# Reading a minibinder's interface with SarZ

The starting design is a 66-residue minibinder, two helices joined by a loop, that lies across a mostly helical surface of the HTH-type transcriptional regulator SarZ from the Bacteroidota/Chlorobiota group.

Target sequence: MNNIFQLTTENSSGLLLLQVTNLWQREIKKILQPFDLTHPQFMILASIYWFSLKKEEITQVLLSNFTQIDPMTTSQIVRNLEKKTFIIRKEHQTDTRAKIVKMTDKGEDCIKKAIFEVEEFDKRFFAKLNGKQSDFNQILQQLLI

Starting binder: SLALQIWAAFAAFQAGRARRIRAYKASGDFSPESFERLEKSLSDLEDDYFDKADELFARLKEAERQ

Backbone model:
């Protein structure tokens, strides 16, 4: 039993990756709490903002594909964001599956502030790499292949 | 070992998350209120997992120093 998992933090990139991810995710969750957003809700609302800046028609299918959040969860998140008056929904005139989403002024104000706080945290978190962030990113890109 | 306990905690968290989502889908209640309860339940489960994982990692690091 003692030798099945003789991994240490120095020898286990998987354990280190898990711990770093947990720390990062915990802080993101804390940052989003004053905005009344879960992380998936933040990702959907941020995506809506991004596509709104590009003047693109926004459907729930587009959001699901872009975020990689499943269609059912995407639909429930969109309903919650509408309840908070961050967005409005309209049915597409010719395709009832293609519900159209539009950002409200309240939603835009909220997401812009949330993005700022998340990005400021992200800068602080990775500043611990002391100038090695570019090398770190390159190593991560190798793992994504 | 402590490393095994960390992986077990992660696996238990993932399984608990999957069970809650399956129960929600099986309930047939897809009201905004039901979804909000699911989200809260998942958030609480996640917080418990983060706390347990932090403790286990701290114990692992201490054990490695000895």
């Amino acid at each position: 039993m003692n030798n099945i998992f003789q991994l240490t933090t120095e020898n286990s990139s998987g354990l280190l990756l898990l711990q770093v991810t947990n720390l990062w995710q915990r802080e993101i969750k804390k940052i989003l709490q004053p905005f009344d957003l879960t992380h998936p809700q933040f990702m959907i609302l941020a995506s809506i903002y991004w596509f709104s800046l590009k003047k693109e028609e926004i459907t729930q299918v587009l959001l699901s594909n872009f975020t990689q959040i499943d269609p059912m969860t995407t639909s429930q998140i969109v309903r919650n964001l509408e309840k908070k008056t961050f967005i409005i929904r309209k049915e597409h005139q010719t395709d009832t599956r293609a519900k159209i989403v539009k950002m409200t002024d309240k939603g835009e104000d909220c997401i812009k502030k949330a993005i700022f706080e998340v990005e400021e945290f992200d800068k602080r978190f990775f500043a611990k790499l002391n100038g090695k962030q570019s090398d770190f990113n390159q190593i991560l890109q190798q793992l994504l292949i | 070992s402590l490393a095994l306990q960390i992986w077990a905690a992660f696996a238990a968290f993932q399984a608990g998350r999957a069970r809650r989502i399956r129960a929600y889908k099986a309930s047939g209640d897809f009201s905004p209120e039901s979804f909000e309860r699911l989200e809260k339940s998942l958030s609480d489960l996640e917080d418990d997992y983060f706390d347990k994982a932090d403790e286990l990692f701290a114990r692992l690091k201490e054990a490695e120093r000895q």

All structures here are computed, as is every verdict on whether binding rises, falls or holds steady; nothing is measured.

The binder's first helix rests Ile6, Trp7 and Phe10 on a greasy patch formed by the target's Gly14, Leu15 and Leu18. Binder Tyr24, Lys25 and Phe30 gather around the target's Met72. The second helix mixes aromatic rings with acidic side chains, several of which pair with the target's Arg26, Lys29 and Lys83.

Mutations always refer to the binder. Each variant is compared with the working design, the best so far, which is initially the starting sequence.

## 1. Ala53Leu/Glu64Gln

Problem: What follows when the second helix gains a leucine and loses a charge?

Solution: The modelled interaction gets weaker. Leu53 rests against the target's Asn22, which alanine only grazed. However, Glu64 lay against the target's Thr8 and Thr9, hydrogen bonding to Thr9's side chain and backbone, whereas Gln64 hardly reaches Thr9. Those threonine contacts may outweigh the added packing, though the mutations are not separated. Neither is kept.

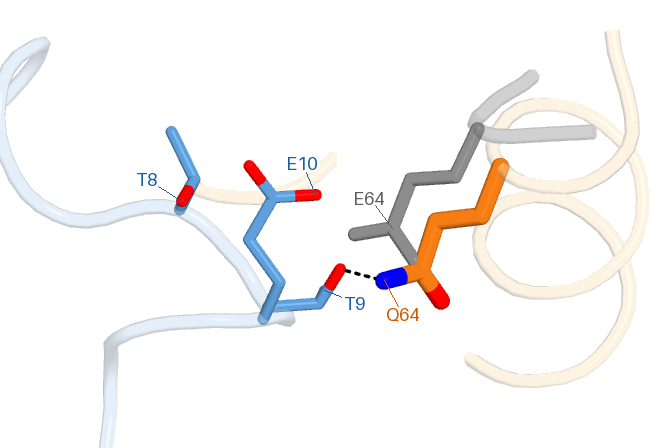
Glu64Gln near the target's Thr8, Thr9 and Glu10, with the old side chain gray, the new one orange and target residues blue. Dashes in these pictures mark polar contacts in a single prediction; only those that persist from model to model count as bonds in the text.

## 2. Phe35Gly

Problem: What does removing a side chain early in the second helix do?

Solution: It is predicted to destabilize the complex severely. Phe35 covered the target's Gln76, Ile77 and Asn80, and with glycine the binder has no reliable placement. Both the missing ring and glycine's tendency to loosen helices probably contribute. Phe35 stays.

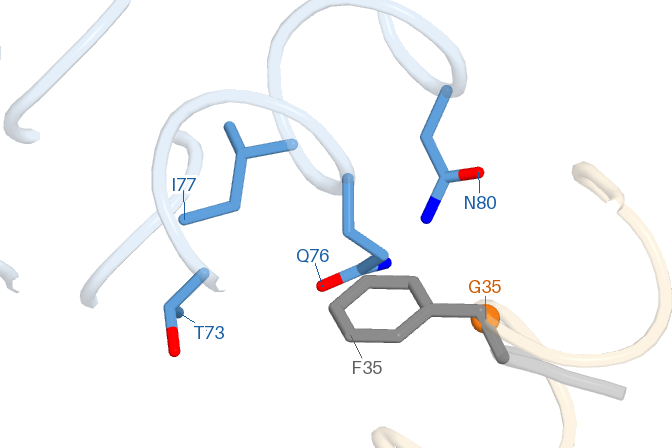
Phe35Gly beside the target's Thr73, Gln76, Ile77 and Asn80.

## 3. Asp47Glu/Ala53Ile

Problem: How does a longer acid fare alongside a branched hydrophobe?

Solution: The modelled interface deteriorates sharply, leaving the binder's position uncertain. Asp47 formed a salt bridge with the target's Lys29, and glutamate preserves the charge but changes its reach. Isoleucine might crowd the target's Asn22 or strain the helix. Either could be responsible, and both are dropped.

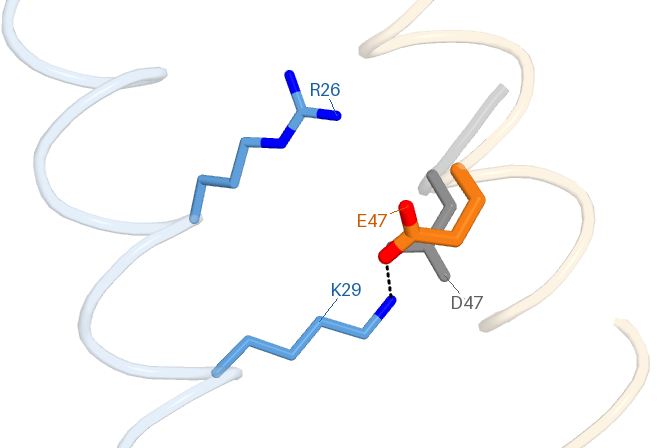
Asp47Glu with the target's Arg26 and Lys29.

## 4. Ser1Lys/Glu39Val

Problem: What happens with lysine at the amino terminus and valine in the second helix?

Solution: Predicted binding falls steeply, and no dependable arrangement emerges. Ser1 only brushed the target's Phe5, while Glu39 hydrogen bonded to the target's Gln41. Valine cannot make that side-chain bond, so it is the likelier, though unproven, cause. The variant is discarded.

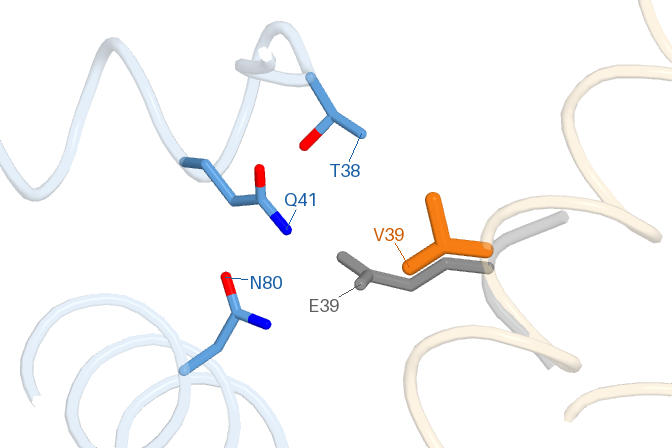
Glu39Val among the target's Thr38, Gln41 and Asn80.

## 5. Pro32Val/Ser43Lys

Problem: How does the second helix respond to valine at its start and lysine further along?

Solution: The pair is predicted to impair binding greatly. Pro32 skimmed the target's Arg79, Asn80 and Lys83, and Ser43 hydrogen bonded to the target's Lys29 through both backbone and side chain. Lysine there would put like charges together, which may explain why the model cannot settle the binder. Neither mutation is retained.

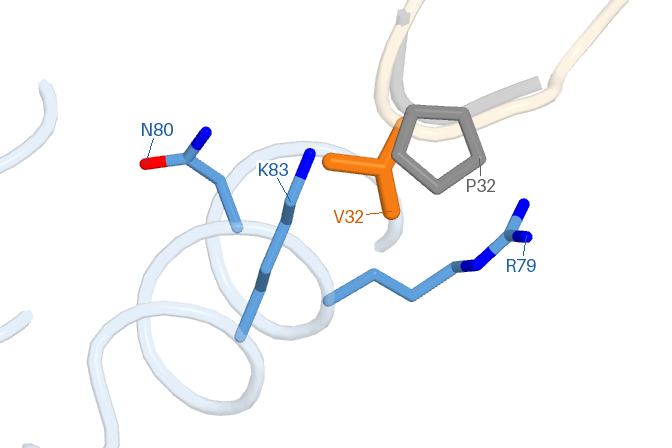
Pro32Val facing the target's Arg79, Asn80 and Lys83.

## 6. Pro32Gln

Problem: What if that proline alone becomes glutamine?

Solution: The modelled interaction is essentially unchanged. Gln32 leans on the target's Lys83 more than proline did, but binder Glu33 loses its salt bridge to that lysine. The gain and loss plausibly cancel. Proline is evidently replaceable, although the working design keeps it.

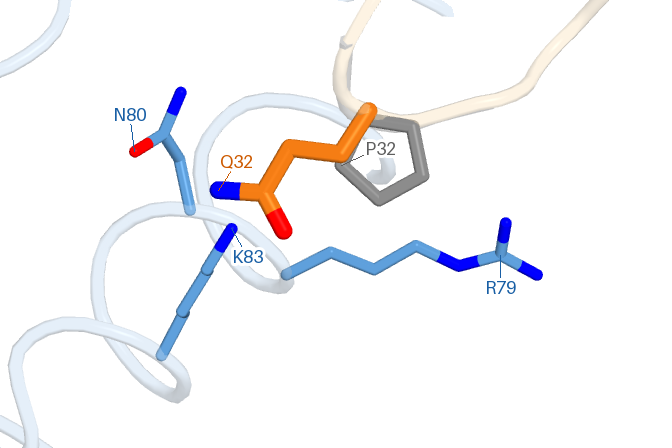
Pro32Gln next to the target's Arg79, Asn80 and Lys83.

## 7. Phe30Lys/Glu46Val

Problem: What comes of charging a loop position while neutralizing a helical one?

Solution: The modelled complex is strongly destabilized and lacks a trustworthy geometry. Phe30 pressed against the target's Met72, with its backbone bonded to the target's Arg79; lysine would bring positive charge near that arginine. Valine also removes Glu46's salt bridge to the target's Lys29. Both plausibly cost something, and both are set aside.

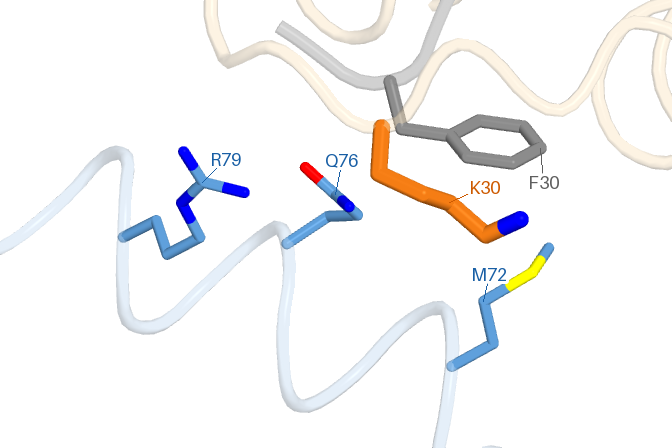
Phe30Lys near the target's Met72, Gln76 and Arg79.

## 8. Glu39Pro/Phe50Ala

Problem: What do proline and alanine do within the second helix?

Solution: The modelled interaction gets far weaker, with no convincing placement. Proline cannot reproduce Glu39's bond to the target's Gln41 and may kink the helix. Alanine removes the ring that spanned the target's Asn22, Gln25 and Arg26. Their shares of the loss are unknown, and the working design stands.

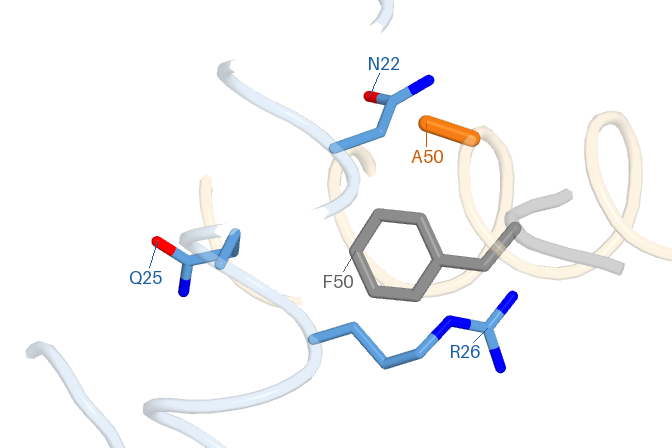
Phe50Ala, laid onto the earlier design's pose, with the target's Asn22, Gln25 and Arg26.

## 9. Glu39Asn/Tyr49Thr

Problem: How do smaller polar side chains serve at these positions?

Solution: They are predicted to impair binding badly, and the binder's location becomes unclear. Tyr49 both contacted and hydrogen bonded to the target's Asn22. Threonine retains a hydroxyl but has much less reach, and asparagine may similarly fall short of the target's Gln41. Neither goes forward.

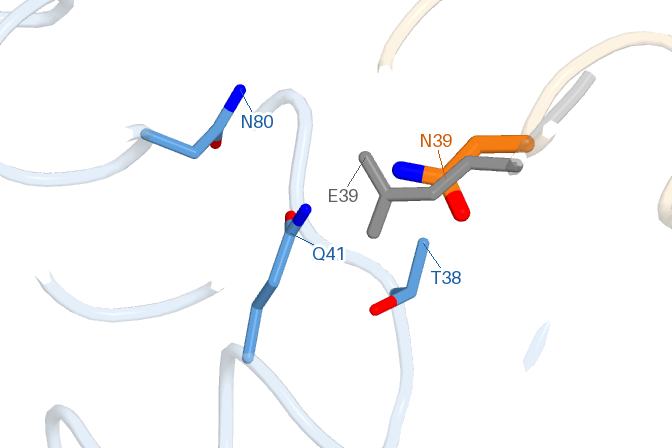
Glu39Asn beside the target's Thr38, Gln41 and Asn80.

## 10. Trp7Met/Ala53Thr

Problem: What results from methionine in the first helix and threonine in the second?

Solution: The variant is predicted to destabilize the complex. Trp7 covered the target's Gly14, Leu15 and Leu18, but Met7 merely grazes the target's Leu7 and Leu15, and binder Ile6 also loses its hold on Leu15. There are gains: Thr53 hydrogen bonds to the target's Asn22, binder Leu4 meets the target's Ile4, and binder Phe57 meets the target's Thr9. These apparently cannot offset the uncovered hydrophobic patch, and the pair is dropped.

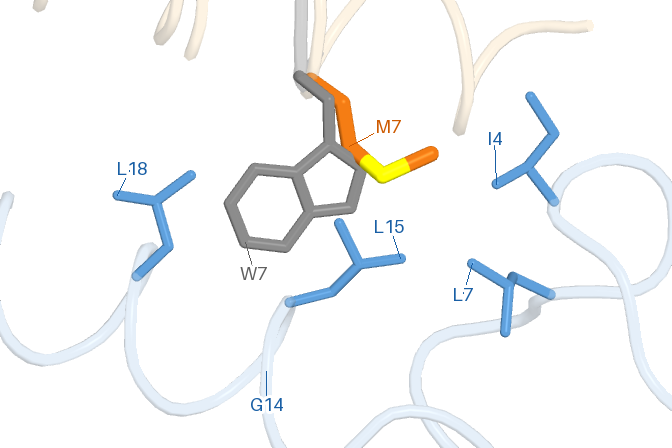
Trp7Met with the target's Ile4, Leu7, Gly14, Leu15 and Leu18.

## 11. Glu46Leu/Glu64Met

Problem: What is the effect of making these glutamates hydrophobic?

Solution: The modelled interface deteriorates drastically, and no reliable structure of the complex remains. Leucine cannot pair with the target's Lys29, and methionine is a poor substitute for a carboxylate bonded to the target's Thr9. Losing polar anchors at distant sites is a reasonable explanation. Both glutamates stay.

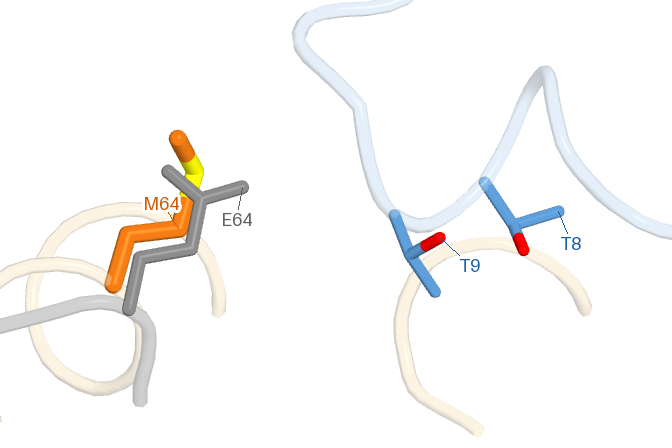
Glu64Met by the target's Thr8 and Thr9.

## 12. Phe50Asn

Problem: What changes when this ring alone gives way to a small amide?

Solution: The modelled interaction weakens. Where Phe50 lay across the target's Asn22, Gln25 and Arg26, Asn50 makes only glancing contact with Asn22 and Arg26. Binder Asp51 also loses its salt bridge to that arginine. Even polar residues offer packing surface along their side chains, and a broad ring seems to exploit it better. Phe50 is retained.

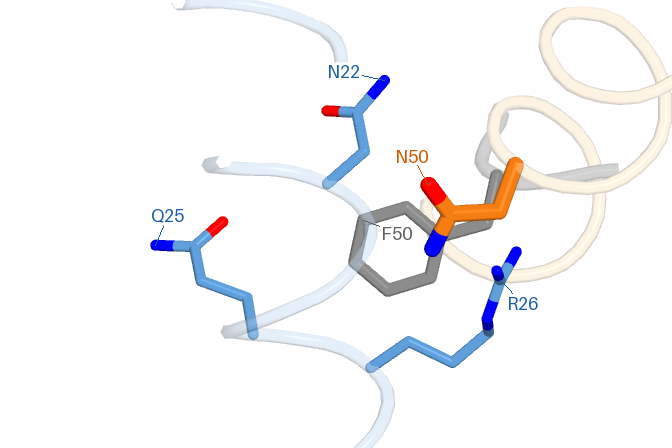
Phe50Asn against the target's Asn22, Gln25 and Arg26.

## 13. Glu39Gln/Tyr49Thr

Problem: How does glutamine at position 39 fare with threonine at 49?

Solution: Predicted binding is heavily impaired, again without a credible placement. Glutamine matches glutamate's length and could in principle bond to the target's Gln41. Suspicion therefore falls on Tyr49Thr, shared with variant 9, and the lost contact with the target's Asn22. Both variants also remove Glu39's charge, however, so the cause stays open. Nothing is carried forward.

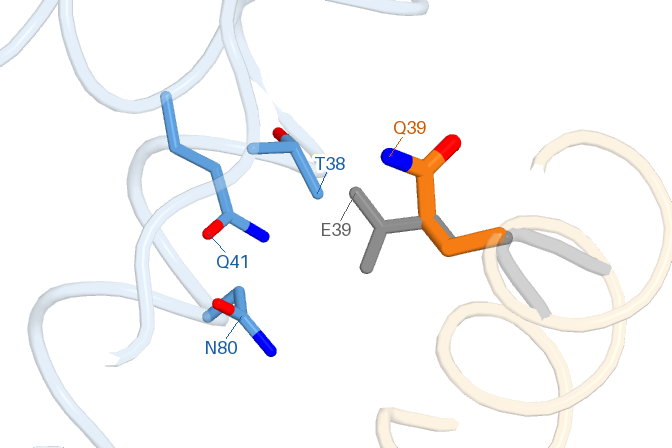
Glu39Gln near the target's Thr38, Gln41 and Asn80.

## 14. Glu46Pro

Problem: What does a lone proline do midway along the second helix?

Solution: It is predicted to destabilize the complex greatly, leaving the binder without a settled position. Proline removes the salt bridge to the target's Lys29 and lacks the backbone NH that a helix uses. Lost charge and distorted shape cannot be told apart here. Glu46 remains.

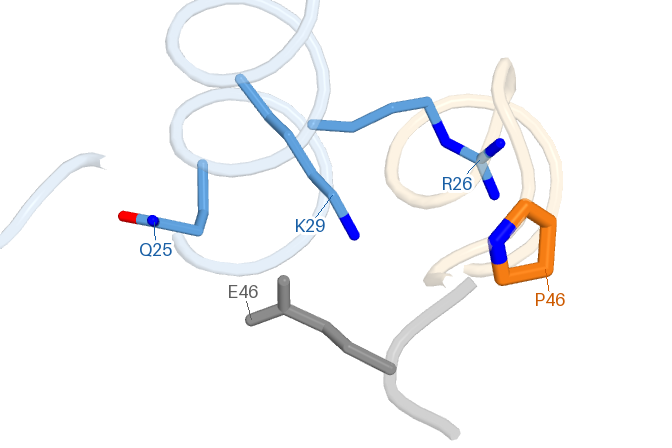
Glu46Pro, laid onto the earlier design's pose, with the target's Gln25, Arg26 and Lys29.

## 15. Lys61Tyr

Problem: What does tyrosine do in place of a lysine late in the second helix?

Solution: The modelled interaction gets stronger. Lys61 had no lasting contact with the target, whereas Tyr61 lies against the target's Thr9 and Gln19 and hydrogen bonds to Gln19. Binder Ser1 also gains a bond to the backbone of the target's Phe5. A ring with a polar tip appears to suit this spot, adding contact without sacrificing any. This becomes the working design.

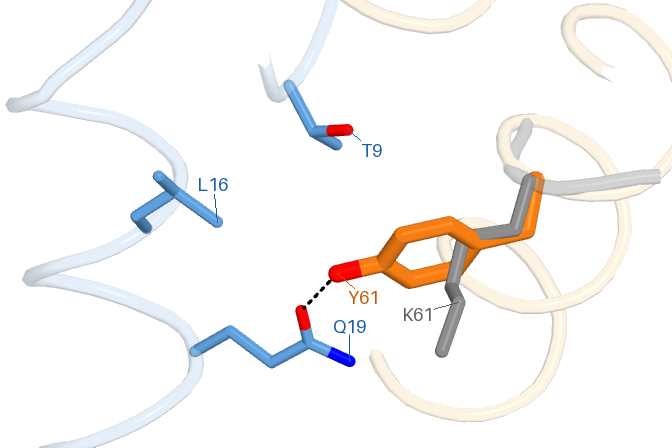
Lys61Tyr among the target's Thr9, Leu16 and Gln19.

## 16. Ser43His/Asp54Tyr

Problem: What happens when rings replace these small polar residues?

Solution: The modelled interface deteriorates severely, and the binder cannot be placed with confidence. Histidine may be too bulky where Ser43 bonded to the target's Lys29, while tyrosine forfeits Asp54's salt bridge to the target's Arg26. Either could account for the decline. The working design keeps only Lys61Tyr.

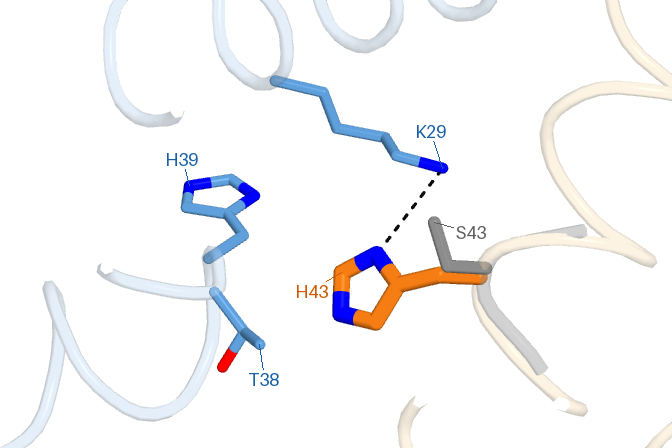
Ser43His beside the target's Lys29, Thr38 and His39.

## 17. Glu46Tyr/Phe57Asn

Problem: How does adding a ring at one position and removing one at another play out?

Solution: The combination is predicted to impair binding profoundly and yields no dependable arrangement. Tyr46 lacks the charge that paired with the target's Lys29, and Asn57 lacks the broad face that Phe57 set against the target's Leu15 and Gln19. Both losses may matter, and neither mutation is adopted.

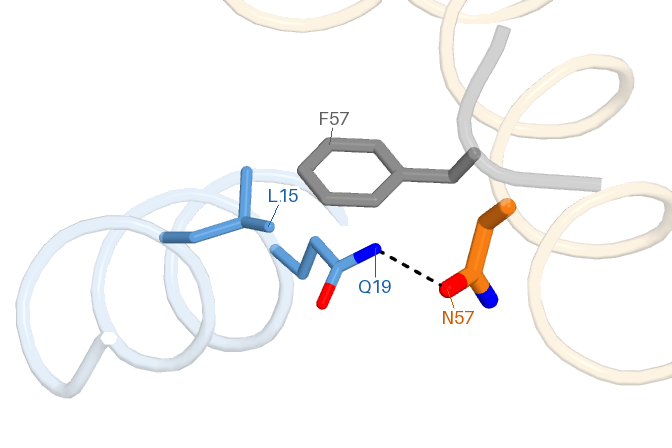
Phe57Asn facing the target's Leu15 and Gln19.

## 18. Phe10His/Phe57Tyr

Problem: What follows when these phenylalanines become more polar aromatics?

Solution: The modelled interface improves. His10 still rests on the target's Leu18. Tyr57 preserves the packing on the target's Leu15 and Gln19 while adding hydrogen bonding to the backbone there. Elsewhere, binder Glu39 gains a bond to the target's Thr38, and binder Ser1 loses its bond to the target's Phe5. The new hydroxyl is an appealing explanation, but it is not tested alone. Both mutations join the working design.

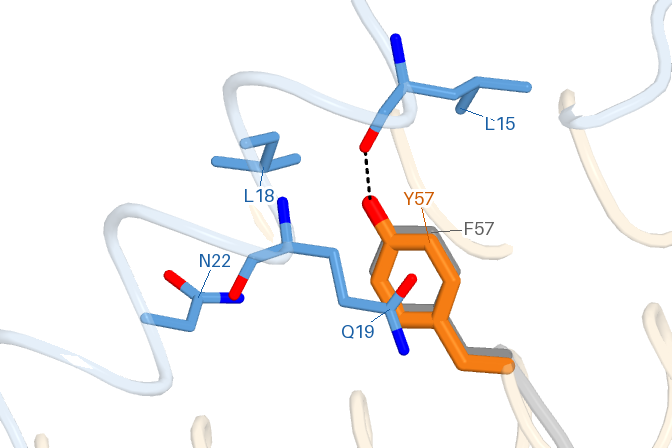
Phe57Tyr with the target's Leu15, Leu18, Gln19 and Asn22.

## 19. Leu4Ala/Ala53Ser

Problem: What comes of trimming a leucine in the first helix and adding a hydroxyl in the second?

Solution: The pair is predicted to stabilize the complex. Ser53 hydrogen bonds to the target's Asn22, which alanine scarcely reached. Meanwhile, Ala4 gives up leucine's contact with the target's Phe5, and binder Glu39 loses its bond to the target's Thr38. Serine's bond may help, but Thr53 also bonded to Asn22 in a variant that fared worse, so its partner mutation or smaller size could matter. Both mutations are kept.

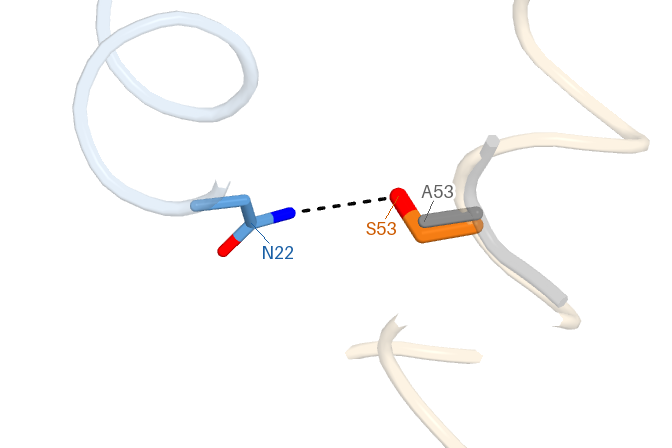
Ala53Ser next to the target's Asn22.

## The resulting design

The best design overall carries Leu4Ala/Phe10His/Ala53Ser/Phe57Tyr/Lys61Tyr. It is predicted to bind far better than the start, and its interface is modelled with confidence.

Final binder: SLAAQIWAAHAAFQAGRARRIRAYKASGDFSPESFERLEKSLSDLEDDYFDKSDELYARLYEAERQ

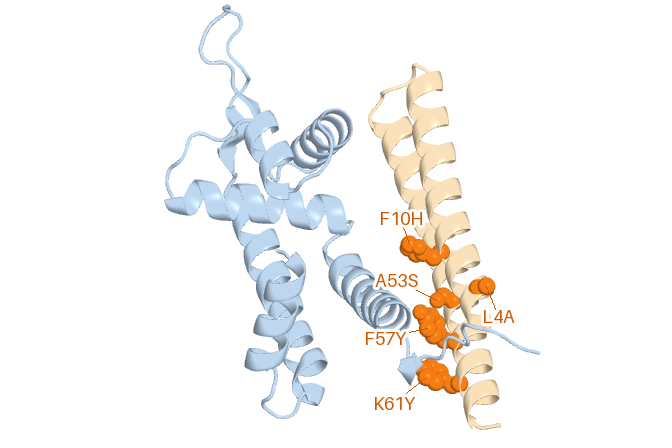
The whole final complex, with the target pale blue, the binder pale orange and side chains that differ from the start as orange spheres.

## What SarZ wants from a binder

The predictions favor broad aromatic side chains at binder positions 35, over the target's Gln76 and Ile77, and 50, over its Asn22, Gln25 and Arg26. Paired mutations suggest the same for Trp7 on the target's leucine patch, Phe30 on its Met72 and Tyr49 on its Asn22.

Around the target's Gln19, the models favor rings that also hydrogen bond: tyrosine at binder position 61 and probably at 57. The best design also has a small hydroxyl at 53, facing the target's Asn22.

Mostly on evidence from pairs, the predictions favor keeping binder Ser43, Glu46 and Asp47 around the target's Lys29, Asp54 at its Arg26, Glu39 at its Gln41 and Glu64 at its Thr9. They disfavor shrinking the anchoring rings, neutralizing those acids, placing lysine beside the target's positive charges, and introducing glycine or proline into the second helix.